Engineer: The target is a bacterial RidA family protein.

Target sequence: MTNLKAPTPVGPYSMFRYLSNKTNWTMAGSIPIDPLSGKLNNDTVEDEVNQVFDNIEAVLAENDKTLKDIGKFTVFLMDLSYTPLVNAEIEKRIKGAYPARSTIQVAGLPMGSRVEIECLG

Starting nanobody, with both chains numbered sequentially: QVQLVESGGGMVQPGGSLRLSCAASGFLISRYYLSWVRRAPGKGPEWVSTINVHGTRTNYADSVKGRFTISRDNAKNTLYLQMNSLKPEDTALYYCAAISFQRMTAHWGQGTQVTVSS

Backbone model:
Amino acid sequence: MTNLKAPTPVGPYSMFRYLSNKTNWTMAGSIPIDPLSGKLNNDTVEDEVNQVFDNIEAVLAENDKTLKDIGKFTVFLMDLSYTPLVNAEIEKRIKGAYPARSTIQVAGLPMGSRVEIECLG
Amino acid sequence: QVQLVESGGGMVQPGGSLRLSCAASGFLISRYYLSWVRRAPGKGPEWVSTINVHGTRTNYADSVKGRFTISRDNAKNTLYLQMNSLKPEDTALYYCAAISFQRMTAHWGQGTQVTVSS
């Protein structure tokens, strides 16, 4: 069997953890890493937003959850002018009953990402 | 237990088409990113295409864009690659992979050979 290396984590953290009550959960902040190459999908900010949501959905699916199970998004942006792109993608994927949310401009994000989103539920 | 099995490879003339299949057993592909990767003679692995968990977004290497189409059928637990307008440069052993982003591991198949030659 030929083994090709999957993407490696960037640091000492879990992608998904249940809290102590074993019902509520949290996820690491997702950046727009392409899961096969381990590189950012960052030609445009739109590409970054799309990849971040795809990555969130993948981790949720591994834990038998969907975007509808999210209680809160925290959105980290290098520039708040990117907010409409995030809004558009949320509207496209969730279709109402939106999670609570904070949106924050930051001075830097891992690997030079322009978008990072963490979730809890 | 966990297994991915590719099929549909073979010999075809330039300009021809093939459809590769990748059947999963022992796990549900519906939970995973899926990918096709190829290894040409004398070369290292080359990413070909990815498809997200729900099949709503696909990505392709520039060398195959417009000619190859990745798809998934979660109900049949199977991934596909439709390959059109094949070129000799597409000759390779083609593998499918199921990527766990949470565990940072991949499940790989054994590969199916595609040979494009006159």
């Amino acid at each position: 069997m030929t083994n090709l290396k999957a993407p490696t984590p960037v640091g000492p953290y879990s992608m998904f953890r249940y809290l102590s009550n074993k019902t509520n959960w949290t996820m690491a902040g997702s950046i727009p890493i392409d899961p096969l190459s381990g590189k950012l999908n960052n030609d445009t900010v739109e590409d970054e937003v799309n990849q971040v949501f795809d990555n969130i959905e993948a981790v949720l699916a591994e834990n038998d959850k969907t975007l509808k199970d999210i209680g809160k998004f925290t959105v980290f942006l290098m520039d708040l002018s990117y907010t409409p792109l995030v809004n558009a993608e949320i509207e496209k994927r969730i279709k109402g009953a939106y999670p609570a949310r904070s949106t924050i401009q930051v001075a830097g994000l891992p690997m030079g990402s322009r978008v990072e989103i963490e979730c809890l539920g | 237990q966990v297994q991915l099995v590719e099929s549909g490879g073979g010999m075809v003339q330039p300009g021809g088409s093939l459809r590769l299949s990748c059947a999963a057993s022992g796990f549900l592909i519906s939970r995973y990113y899926l990918s096709w990767v190829r290894r040409a003679p004398g070369k290292g692995p080359e990413w070909v295409s990815t498809i997200n968990v729900h099949g709503t977004r696909t990505n392709y290497a520039d060398s195959v864009k417009g000619r190859f189409t990745i798809s998934r059928d979660n109900a049949k637990n199977t991934l596909y690659l439709q390959m059109n307008s094949l070129k000799p440069e597409d000759t390779a052993l083609y593998y499918c992979a199921a990527i766990s982003f949470q565990r940072m591991t991949a499940h790989w198949g054994q590969g199916t050979q595609v040979t494009v030659s006159s």

Analyst: All structures and binding outcomes here are computed predictions, not measurements.

Engineer: What happens with aspartate in place of both Asn52 in the binder's CDR2 and Thr105 in its CDR3?

Analyst: That variant is predicted to bind far more weakly, so the start remains the running best. Asn52 hydrogen-bonds to target Asp54, while Thr105 has no lasting contact. The variant cannot be placed reliably on the target. Repulsion between the new Asp52 and target Asp54 is plausible, but either change could be responsible.

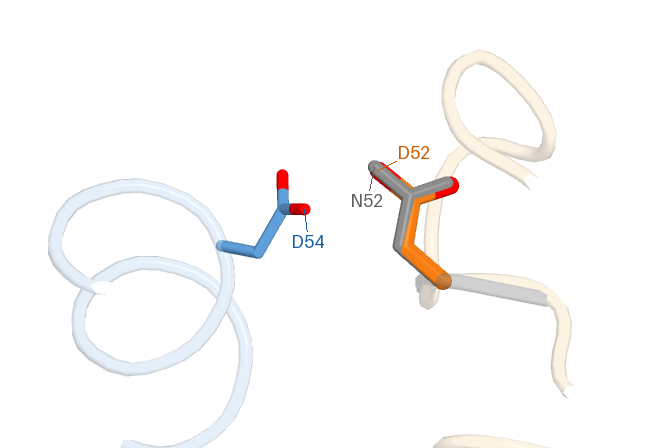
Aspartate in place of Asn52, overlaid on the earlier pose near target Asp54, with the old side chain gray, the new orange and the target blue. Only one of the repeated predictions is pictured each time, with dashes for its possible hydrogen bonds; a bond that most other predictions lack is treated as absent in the text.

Engineer: And valine in place of Phe101, in CDR3?

Analyst: It is predicted to bind much more tightly and becomes the running best. Valine gives up the ring's contacts with target Met15 and Ile33, keeps Pro35, Asn55 and Val59, and adds Ala58. The backbone hydrogen bond to target Glu62 survives. Elsewhere, binder His54, Tyr95 and Ile99 gain contacts, suggesting that a smaller side chain lets the whole binder settle better.

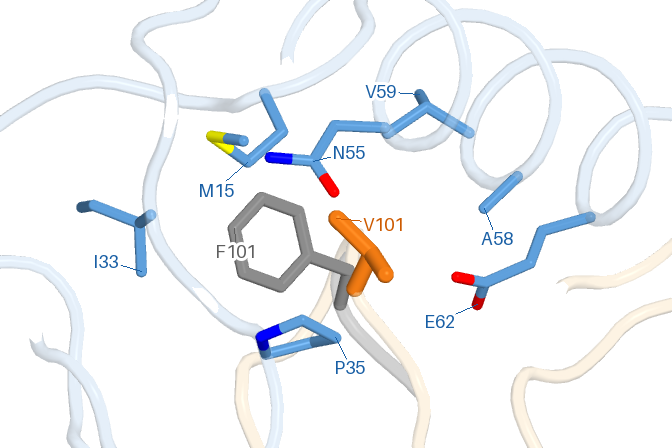
Valine in place of Phe101, among target Met15, Ile33, Pro35, Asn55, Ala58, Val59 and Glu62.

Engineer: What about lysine in place of Arg57, in CDR2?

Analyst: Predicted binding is far weaker, and arginine stays. Both side chains form a salt bridge with target Asp54, but only arginine also lies snugly against Asn50 and Asp54. Positive charge alone seems insufficient here.

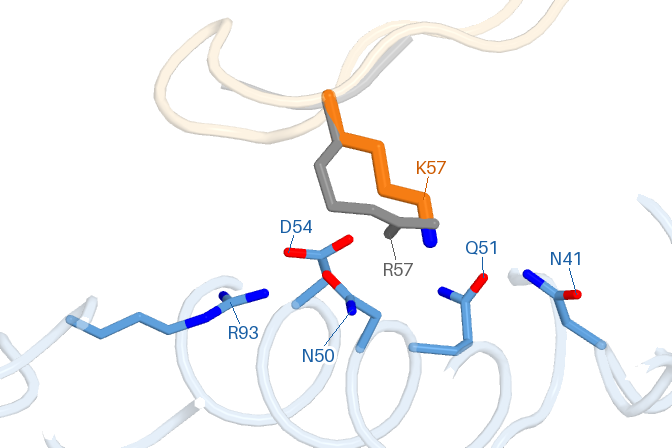
Lysine in place of Arg57, near target Asn50, Asp54 and Arg93.

Engineer: In CDR1, how do arginine in place of Ser30 and phenylalanine in place of Tyr32 fare?

Analyst: This variant is predicted to bind more tightly, so both changes carry forward. Serine only grazes target Ala61, whereas arginine makes a salt bridge with Asp64. Phenylalanine rests against target Glu62 as tyrosine does, and binder Met104 loses contact with target Thr8. The new charge pair may explain the gain, though neither change is isolated.

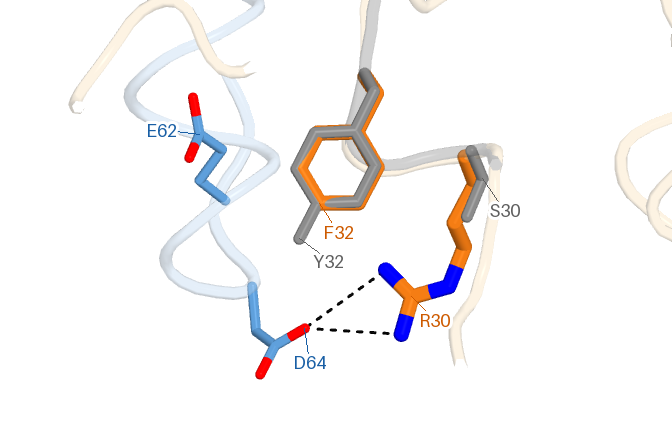
Arginine in place of Ser30 and phenylalanine in place of Tyr32, with target Glu62 and Asp64.

Engineer: Leucine in place of both Arg31 in CDR1 and Met104 in CDR3?

Analyst: The pair is predicted to bind far more weakly and is dropped. Arg31 lies against target Ala61 and Glu62 and pairs with Asp64, while Met104 touches target Pro7. No dependable bound arrangement emerges for the variant. Leucine cannot form that salt bridge, which may be part of the cost.

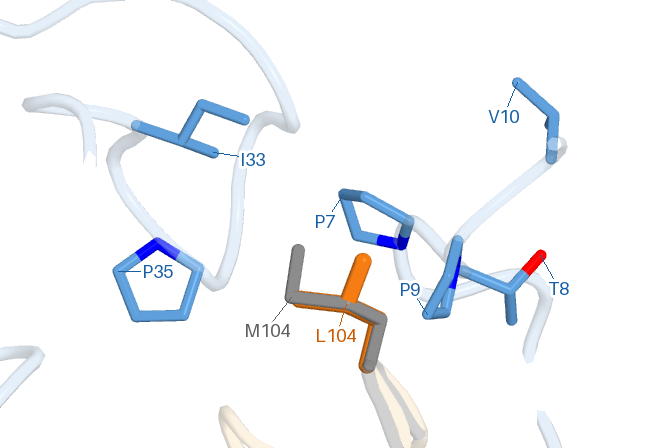
Leucine in place of Met104, near target Pro7, Thr8, Pro9 and Pro35.

Engineer: What does alanine in place of Arg57 do?

Analyst: It greatly weakens predicted binding, leaving the running best unchanged. The binder's placement becomes uncertain. Alanine presumably lacks both the reach to cover target Asn50 and the charge to pair with Asp54.

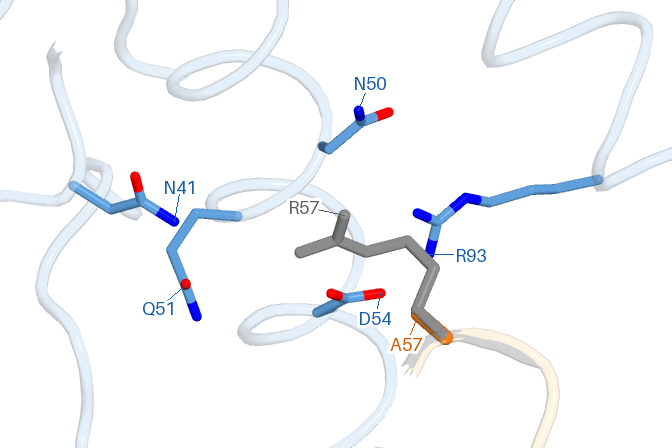
Alanine in place of Arg57, overlaid on the earlier pose near target Asn50, Asp54 and Arg93.

Engineer: Back in CDR1, what about lysine in place of Arg31 with methionine in place of Tyr33?

Analyst: The result is predicted to bind more tightly and takes over as the running best. Lysine preserves the contacts with target Ala61 and Glu62 and the salt bridge to Asp64. Methionine still meets target Pro35 and Ala58, but loses tyrosine's contact with Asp54 and its hydrogen bonds to Gln51 and Asn55. Binder Trp47 also leaves target Leu36. These contacts do not explain the gain.

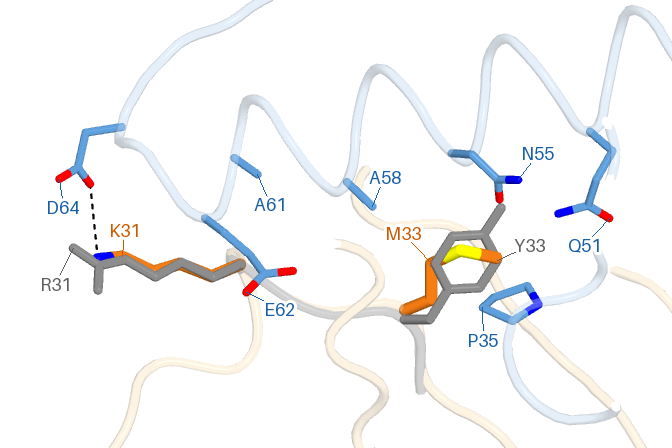
Lysine in place of Arg31 and methionine in place of Tyr33, with target Pro35, Gln51, Asn55, Ala58 and Asp64.

Engineer: And isoleucine in place of Val101 with histidine in place of Ala106, both in CDR3?

Analyst: That combination is predicted to bind more weakly, so neither is kept. Alanine only brushes target Ala6, while histidine lies along Leu4, Lys5, Ala6 and Leu36 and hydrogen-bonds to the backbone of Leu4 and Pro35. However, isoleucine loses target Asn55, and binder Gln102 loses target Val59. The extra bulk at 101 may fit less well, though histidine could also be at fault.

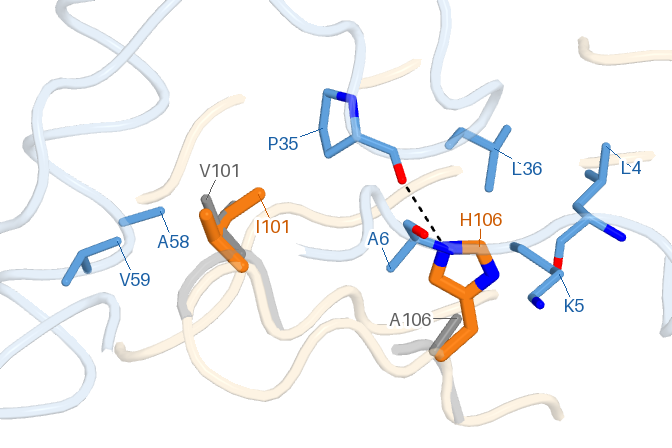
Isoleucine in place of Val101 and histidine in place of Ala106, with target Leu4, Ala6, Pro35, Leu36 and Val59.

Engineer: Asparagine in place of Met104?

Analyst: Predicted binding is about the same, and methionine stays. Nonpolar contacts with target Pro7 and Pro35 give way to contact with Thr8 and a hydrogen bond to its backbone, apparently an even trade.

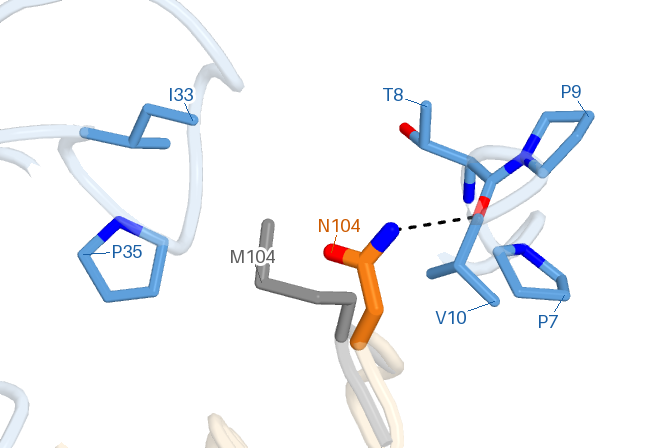
Asparagine in place of Met104, near target Pro7, Thr8 and Pro35.

Engineer: What about alanine in place of both Ser100 and Val101 in CDR3?

Analyst: This one is predicted to bind more weakly and is set aside. Position 100 loses its hydrogen bond to target Glu62. Position 101 keeps its backbone bond to that glutamate but no longer reaches target Pro35, Asn55, Ala58 or Val59. Either loss could matter, despite new contacts from binder Met33 and Val37.

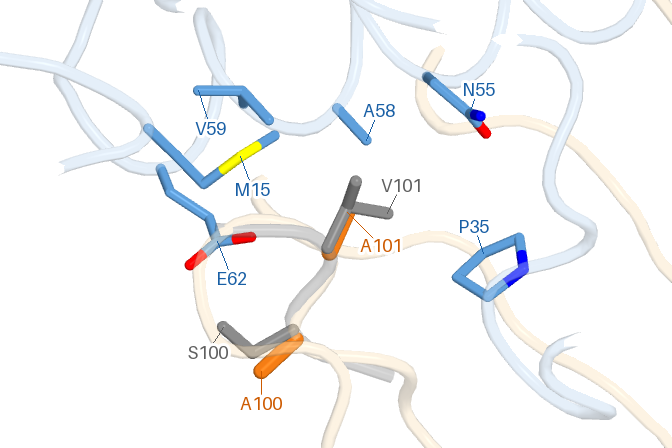
Alanine in place of Ser100 and Val101, with target Pro35, Asn55, Ala58, Val59 and Glu62.

Engineer: Tyrosine in place of Arg57, with phenylalanine in place of Ile99 in CDR3?

Analyst: Far weaker binding is predicted, so the running best stands. Tyrosine only skims target Asn50 and Asp54, with no salt bridge. Phenylalanine keeps target Leu36 but loses Pro35. Given the single changes at 57, losing arginine could be enough to explain this.

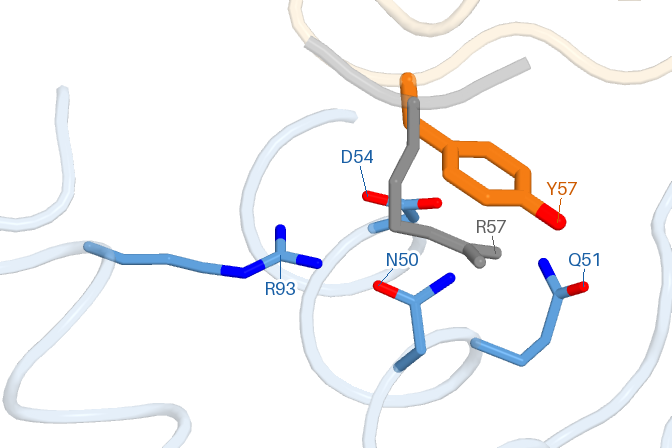
Tyrosine in place of Arg57, near target Asn50, Gln51, Asp54 and Arg93.

Engineer: How about asparagine in place of Arg57 and lysine in place of Ser100?

Analyst: The variant is predicted to bind much more weakly, and neither change is retained. Asparagine hydrogen-bonds to target Asp54, but the salt bridge and the Asn50 contact disappear. Lysine hardly meets target Glu62, so serine's hydrogen bond goes with no charge pair to replace it. Binder Lys31 also loses that glutamate.

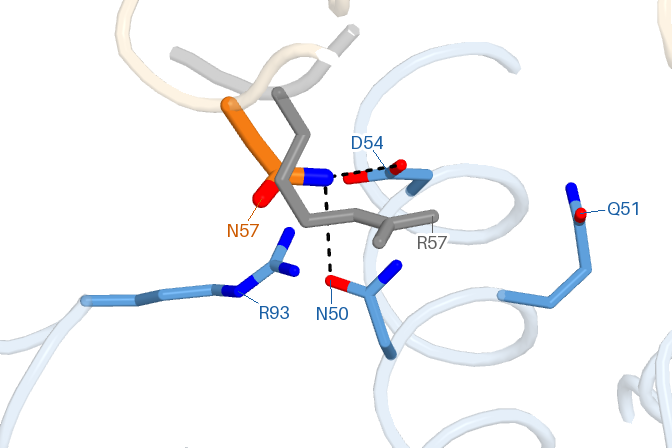
Asparagine in place of Arg57, near target Asn50, Gln51, Asp54 and Arg93.

Engineer: And tyrosine in place of Asn52 with serine in place of Arg57?

Analyst: Predicted binding falls sharply, so both are dropped. Tyrosine touches target Asp54 without asparagine's hydrogen bond, and serine makes no lasting contact. Asp54 thus loses both of these polar partners, which a new hydrogen bond from binder His54 to target Glu57 apparently cannot offset.

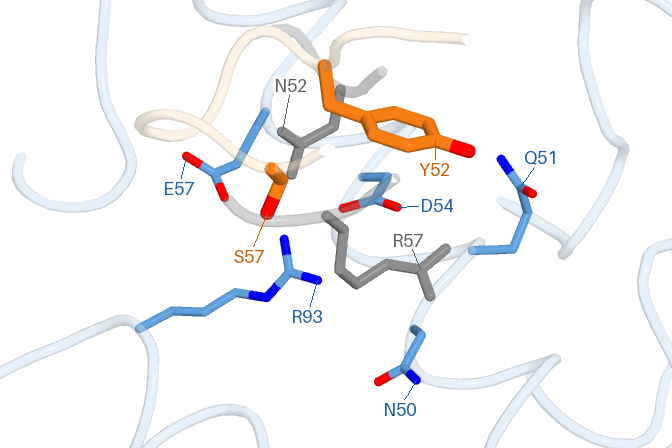
Tyrosine in place of Asn52 and serine in place of Arg57, with target Asn50, Asp54 and Glu57.

Engineer: What comes of asparagine in place of Val101 and leucine in place of Thr105?

Analyst: That design is predicted to bind far more weakly and is not kept. It has no reliable placement to inspect. Thr105 only brushes target Ala6, whereas Val101 sits among the target's nonpolar Pro35, Ala58 and Val59. A polar amide may suit that patch poorly, though leucine's share is unknown.

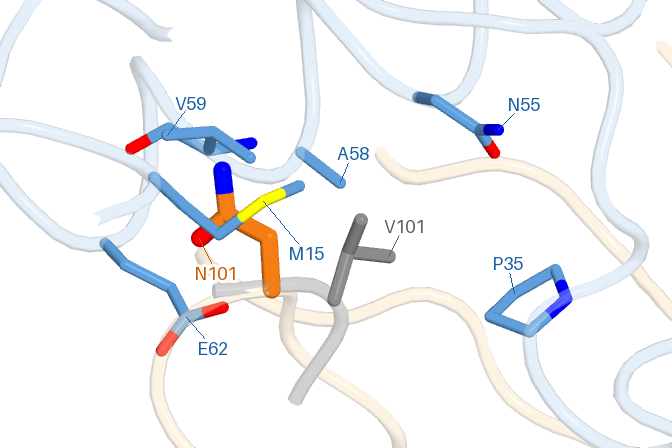
Asparagine in place of Val101, overlaid on the earlier pose near target Pro35, Asn55, Ala58 and Val59.

Engineer: Tyrosine in place of Ile99 and aspartate in place of Ser100?

Analyst: The prediction is much weaker binding, and the running best holds. Tyrosine keeps target Pro35 and Leu36 and adds Ala6. Aspartate, though, replaces a hydrogen bond to target Glu62 with a nearby negative charge, and binder Val101 and Gln102 lose target Asn55 and Val59, respectively. Repulsion may be unsettling the loop.

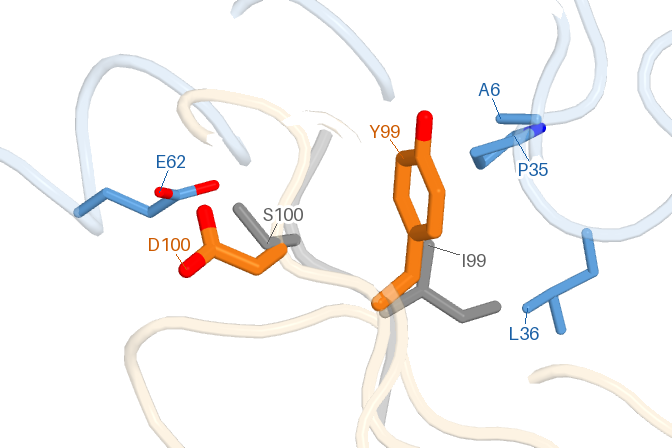
Tyrosine in place of Ile99 and aspartate in place of Ser100, with target Ala6, Pro35, Leu36 and Glu62.

Engineer: What about serine in place of Asn52?

Analyst: It is predicted to bind about as tightly, and asparagine stays. Serine loses the hydrogen bond to target Asp54 and scarcely reaches it, suggesting that this bond is dispensable while binder Arg57 is present.

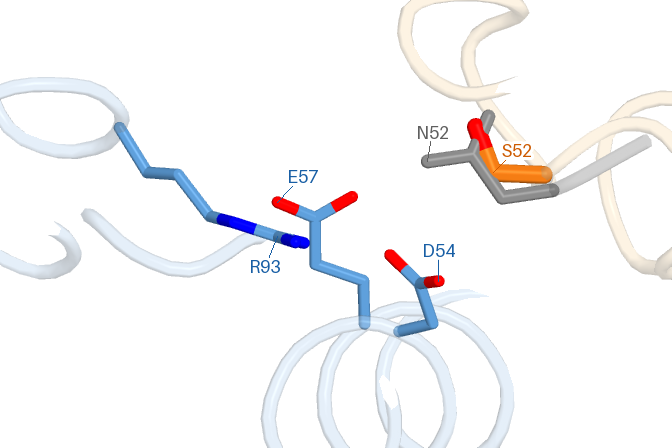
Serine in place of Asn52, near target Asp54, Glu57 and Arg93.

Engineer: And lysine in place of Arg30?

Analyst: Predicted binding is essentially unchanged, so arginine remains. Lysine loses the salt bridge to target Asp64 and only grazes Ala61. That casts doubt on the bridge as the source of the earlier gain from changing positions 30 and 32.

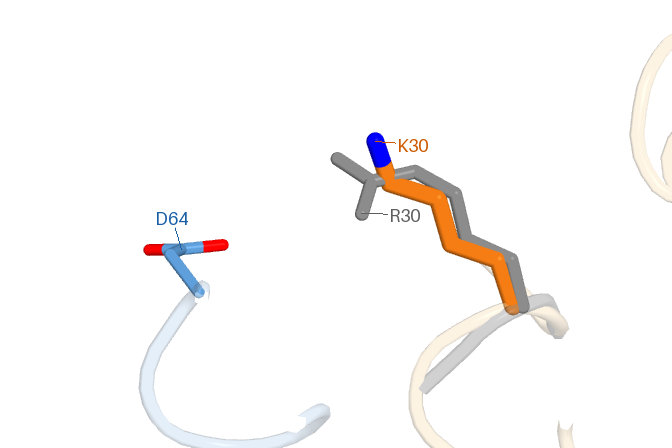
Lysine in place of Arg30, with target Asp64.

Engineer: Which design is best overall?

Analyst: The binder carrying Arg30, Lys31, Phe32, Met33 and Val101. It is predicted to bind far more tightly than the start, with a confidently modelled interface.

Its sequence: QVQLVESGGGMVQPGGSLRLSCAASGFLIRKFMLSWVRRAPGKGPEWVSTINVHGTRTNYADSVKGRFTISRDNAKNTLYLQMNSLKPEDTALYYCAAISVQRMTAHWGQGTQVTVSS

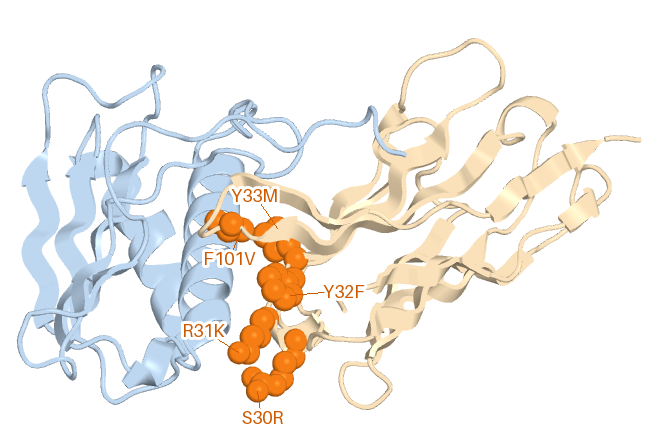
The final complex, with the target pale blue, the binder pale orange and side chains that differ from the start as orange spheres.

Engineer: What does this target want from a binder?

Analyst: The predictions most clearly favor arginine at binder position 57, combining charge and close fit at target Asn50 and Asp54, and valine at 101, against target Pro35, Asn55, Ala58 and Val59. Every variant replacing Arg57 fares far worse, even with lysine. Valine clearly beats phenylalanine at 101, while the evidence against isoleucine, alanine and asparagine comes from paired changes.

They also favor keeping Ser100 as a small hydrogen-bonding partner for target Glu62, a positive residue at 31 for target Asp64, and nonpolar side chains at 32 and 33, although none of these is isolated. Binder positions 30, 52 and 104 tolerate lysine, serine and asparagine, respectively. The variants argue against negative charge beside target Asp54 or Glu62, and against judging a change only by the contacts it adds.